Side-chain edits in a minibinder for a DUF5808 domain

A helical phenylalanine, with a tryptophan as its neighbour, marks the binding site on the target, a DUF5808 domain-containing protein from the Terrabacteria group. All structures and effects on binding described here are computed, and none is measured in a laboratory.

Target sequence: MNRQLQRNLVLVAAGAAVTAALAKELHKPSKARTWTGRIFGLPYDFRRPTPEKIAREFWDPDSDAFFTPHTFGVGYGVNLARVTRELRRSR

Starting minibinder, 87 residues: SKLMEKYADFAKRLPKEIVKLYAKKEEEGDDDTIYLILTEFDKLRNKFAKKMLDAVKNGEEDDDAVDAELDALEAELDALVEKLEAQ

That phenylalanine is target F58. The site also includes loop residues R48, P49 and F72, strand residue V78, and a helix running through L80 and L87. The binder faces it mainly with helices 1 and 2. Each step edits one binder position in the template, meaning the best design so far.

1. The first edit is Y to I at position 35, in helix 2, where the tyrosine rests against target F72. Due to this edit, the predicted interaction is severely undermined, and the template stays. No reliable complex emerges. Isoleucine branches close to the backbone and may be the wrong shape to meet the ring.

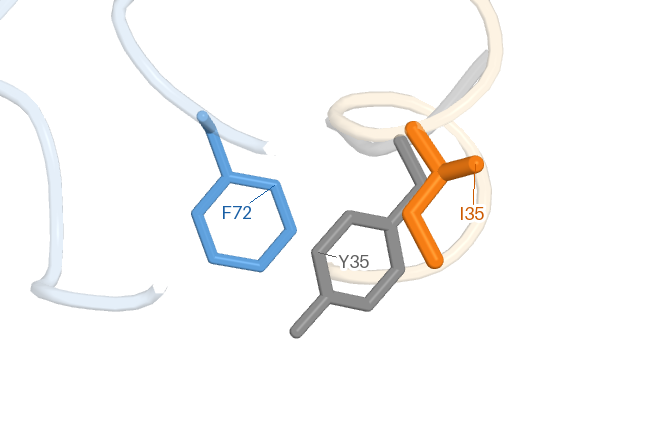
Y to I at position 35 beside target F72, with the old side chain gray, the new one orange and target residues blue. Here and below, any dashes link polar atoms that lie close in one sampled model; the text goes by what most predictions agree on, which may be fewer bonds.

2. Methionine in helix 1 lies against target L87 and R88. Consider M to L at position 4, which tends to improve predicted binding and gives a new template. Leucine keeps the same partners, so the contacts do not explain the gain, though a less flexible side chain may cost less to hold in place.

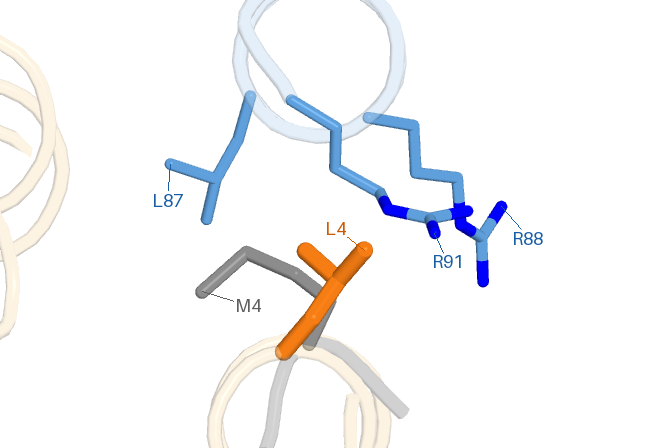
M to L at position 4, with target L87, R88 and R91.

3. R to S at position 45 replaces a helix 2 arginine that forms a salt bridge with target E57, hydrogen-bonds to the V78 backbone, and lies along F58, G77, V78 and L80. The modelled complex is likely far looser than with the template, which is kept. Serine retains only F58, apparently lacking the reach and charge for the rest. Binder L14 and F41 also lose touch with that ring.

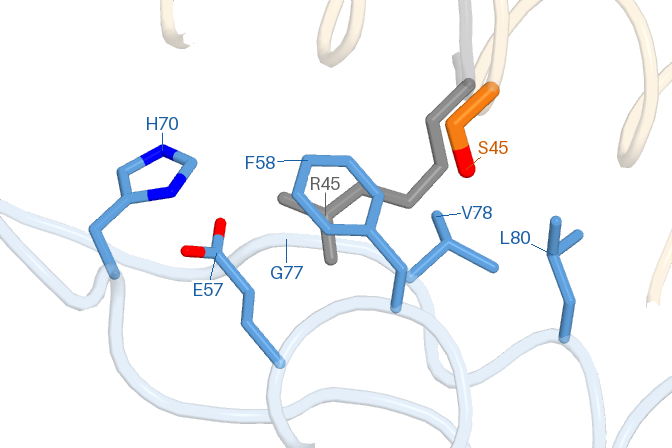
R to S at position 45, with target E57, F58, V78 and L80.

4. Binder F41, in helix 2, packs against target F58. F to H at position 41 likely makes a far looser binder in the prediction and is dropped. The complex cannot be modelled with confidence, which suggests that a smaller, polar ring is a poor partner for F58.

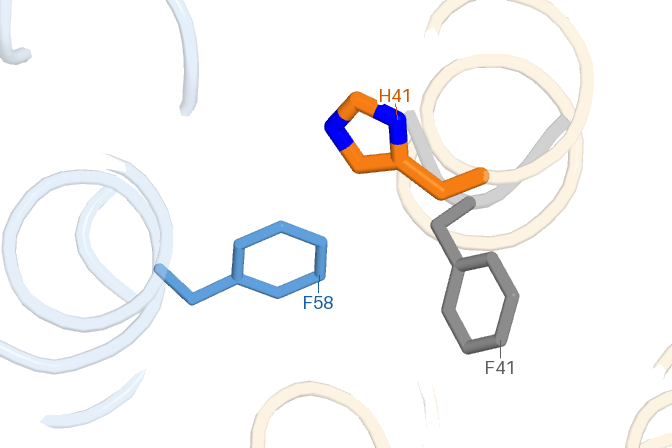
F to H at position 41, with target F58.

5. L to F at position 4 revisits the leucine on target L87 and R88. Due to this edit, the computed interaction is undermined, so leucine stays. Phenylalanine keeps those partners and adds target T84, yet a rigid ring may fit this helix surface less comfortably. More contact need not mean a better fit.

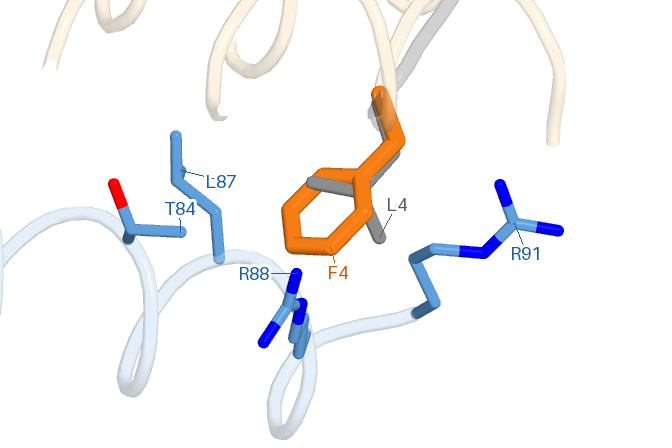
L to F at position 4, with target T84, L87 and R88.

6. Binder I18, in helix 1, touches target I54 and F58. Consider I to P at position 18, which tends to worsen predicted binding greatly and is discarded. No dependable binding mode is found. Proline cannot donate a backbone hydrogen bond, so it probably distorts the helix as well as removing hydrophobic bulk.

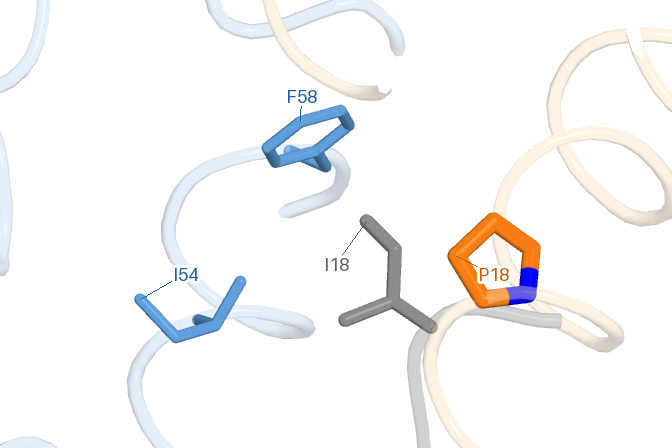
I to P at position 18, overlaid on the template's pose, with target I54 and F58.

7. I to W at position 34 replaces a helix 2 residue that only grazes target R48. The modelled complex is likely tighter than with the template, and the edit is carried forward. Tryptophan spreads across target R48, P49 and F72. Binder Y22 gives up its packing and backbone hydrogen bond with P49 and meets target I54, while binder E26 loses its salt bridge to R48. The broad ring's coverage of the loops seems to outweigh these losses.

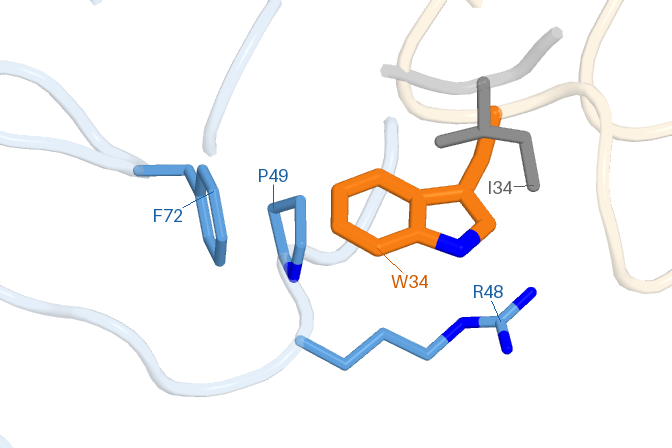
I to W at position 34, with target R48, P49 and F72.

8. Binder L14, in helix 1, sits against target F58. L to A at position 14 is predicted to make a far looser binder, and the template stands. The variant has no trustworthy placement on the target. A methyl group probably leaves a gap beside F58 that leucine fills.

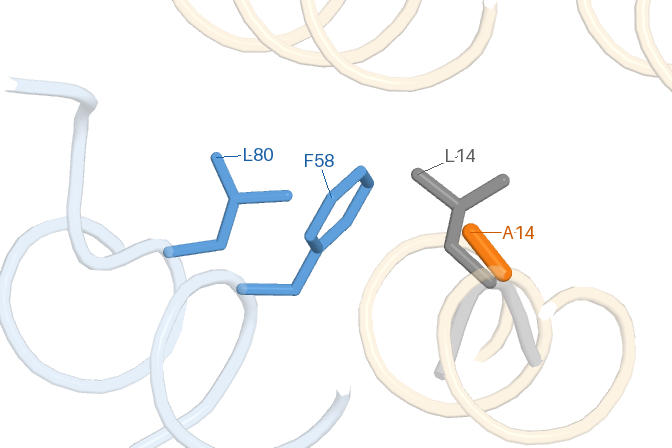
L to A at position 14, with target F58 and L80.

9. A to I at position 49 enlarges a helix 2 residue that just brushes target V78 and L80. Due to this edit, the predicted interaction is weakened, and alanine remains. Isoleucine packs against both, but binder V56 loses target L87. The added bulk may push this part of the helix away from the target.

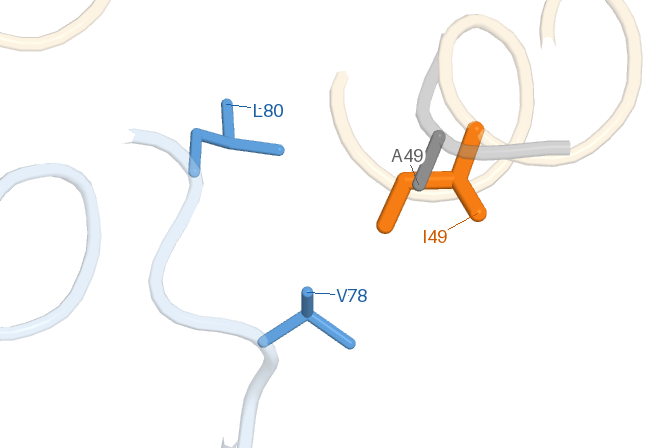
A to I at position 49, with target V78 and L80.

10. Binder R45 still pairs with target E57, bonds to the V78 backbone and touches F58, G77 and L80. Consider R to M at position 45, which tends to worsen computed binding sharply and is not kept. No convincing complex results. Methionine is long but can make neither polar link, so hydrophobic reach alone appears insufficient.

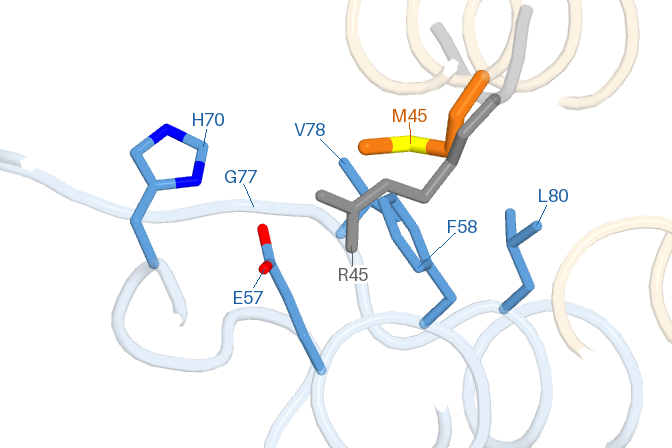
R to M at position 45, with target E57, F58, V78 and L80.

11. A to E at position 49 again replaces the alanine at the edge of target V78 and L80. The predicted complex is likely far looser than with the template, which is retained. Glutamate touches V78 alone, and binder V56 again loses target L87, although binder Y7 gains T84 and L87 there. A charge against a hydrophobic patch plausibly compounds the crowding suspected with isoleucine.

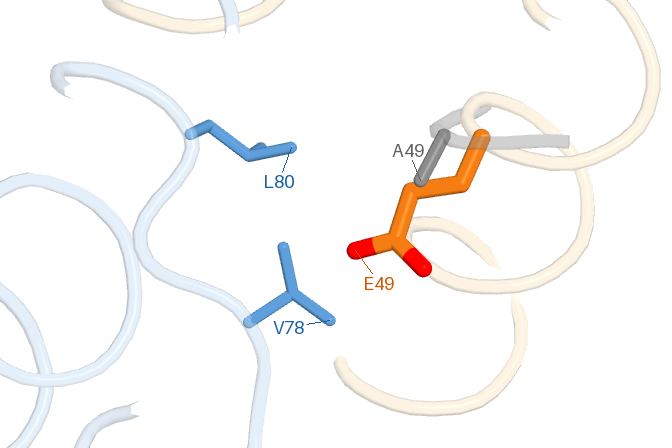
A to E at position 49, with target V78 and L80.

12. R to Q at position 45 exchanges the arginine that links target E57 and the V78 backbone for a neutral amide. This likely makes a far looser binder in the model, so arginine stays. Glutamine hydrogen-bonds to the target backbone at F58 and V78 and packs against F58 and L80, but the salt bridge is gone. Hydrogen bonding seems unable to stand in for arginine's charge and length.

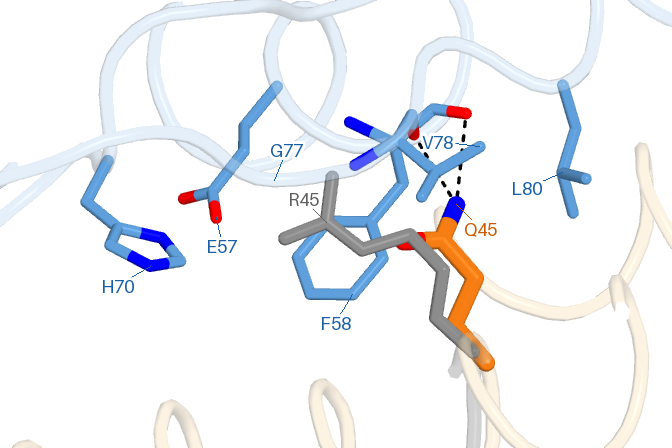
R to Q at position 45, with target E57, F58, V78 and L80.

13. Y to K at position 22 alters a helix 1 residue resting on target P51 and I54. Due to this edit, the predicted interaction is badly undermined, and the template is unchanged. The binder's placement becomes uncertain. Lysine lacks a flat face for these nonpolar residues, and its charge may be unwelcome near target R48.

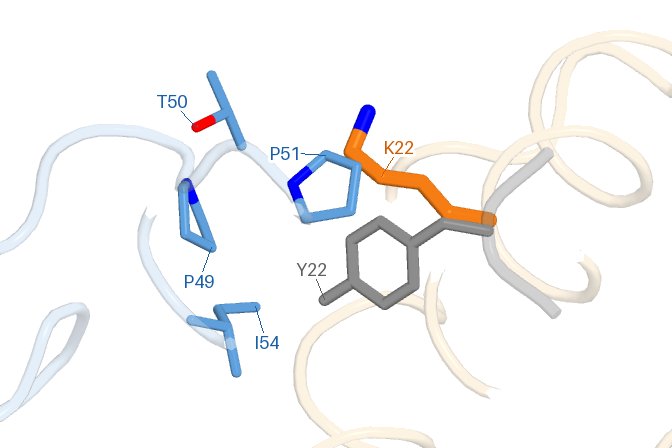
Y to K at position 22, overlaid on the template's pose, with target P49, P51 and I54.

14. Consider R to H at position 45, again replacing the arginine that spans target E57, F58 and L80. It tends to worsen predicted binding greatly and is set aside. No reliable pose is obtained. Histidine is shorter and mostly neutral, so, like serine, methionine and glutamine, it probably cannot combine reach with a salt bridge.

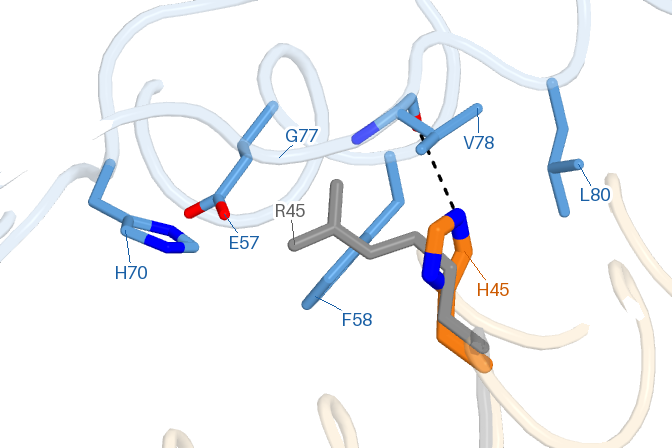
R to H at position 45, with target E57, F58 and L80.

15. Y to L at position 35 returns to the tyrosine on target F72. The modelled complex is likely no different in strength from the template's, and tyrosine is kept. Leucine maintains the F72 contact, so a ring seems unnecessary. Its contrast with isoleucine may reflect branching and helix preference, but binder W34, absent in step 1, now also covers F72 and could be compensating.

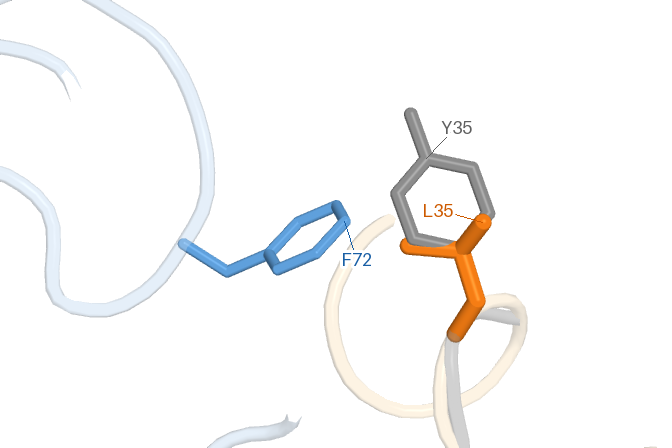
Y to L at position 35, with target F72.

16. Binder V56, late in helix 2, touches target L87. V to I at position 56 is predicted to make a tighter binder, which becomes the template. Isoleucine reaches target E86 as well as L87, and binder Y7, A49 and M52 settle against target L87, V78 and V83, respectively. The extra carbon probably helps this end of the interface pack more closely.

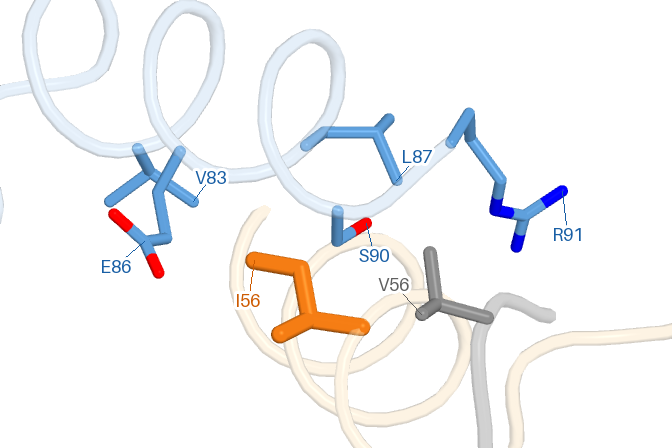
V to I at position 56, with target V83, E86 and L87.

17. F to I at position 48 replaces a helix 2 ring lying on target L80. With this edit, the predicted interaction is essentially undisturbed, and phenylalanine stays. Isoleucine also meets L80, suggesting that either hydrophobic shape serves. Binder M52 gains target L87, while binder K12 nears the like-charged target R88.

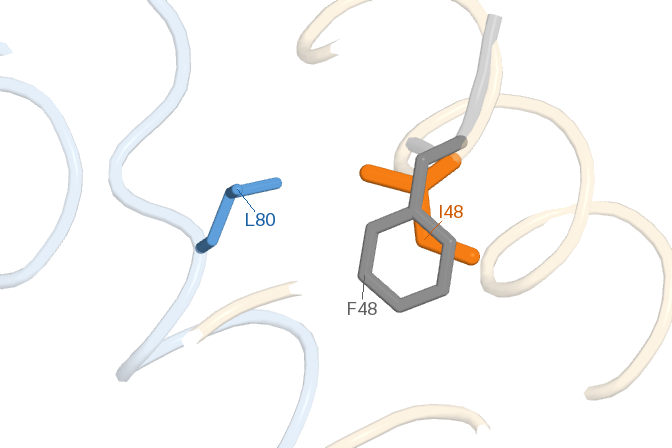
F to I at position 48, with target L80.

The best design is the template from step 16. It carries L4, W34 and I56, and is predicted to bind far better than the start, with a confidently modelled interface.

Final sequence: SKLLEKYADFAKRLPKEIVKLYAKKEEEGDDDTWYLILTEFDKLRNKFAKKMLDAIKNGEEDDDAVDAELDALEAELDALVEKLEAQ

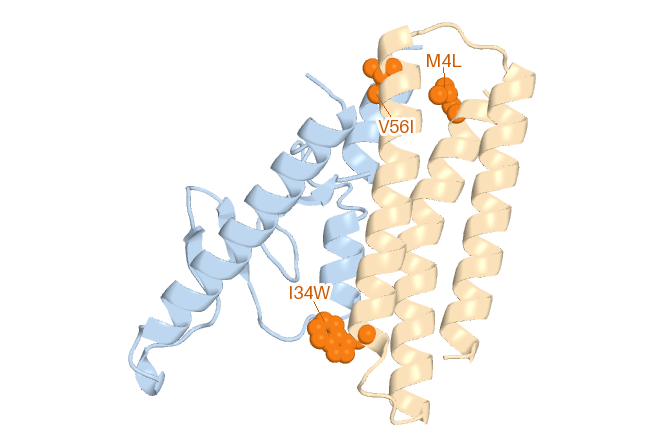
The final complex, with the target pale blue, the binder pale orange and side chains that differ from the start as orange spheres.

The predictions favor a hydrophobic enclosure of target F58, built from binder L14, I18 and F41. Beside it they favor arginine at binder position 45, which joins a salt bridge to target E57 with a hydrogen bond to the V78 backbone; every replacement tried is predicted to be far worse.

Toward the target's loops, the predictions favor tryptophan at binder position 34 over R48, P49 and F72, and tyrosine at 22 on P51 and I54. Around target L87, they prefer leucine at 4 and isoleucine at 56. Binder position 35 accepts tyrosine or, with W34 present, leucine, and 48 accepts phenylalanine or isoleucine.

They disfavor shrinking the side chains around target F58 or making them polar, and placing proline within helix 1. Also best avoided in the binder are phenylalanine at 4, lysine at 22, isoleucine at 35, and bulk or negative charge at 49, where alanine suits the space by target V78 and L80.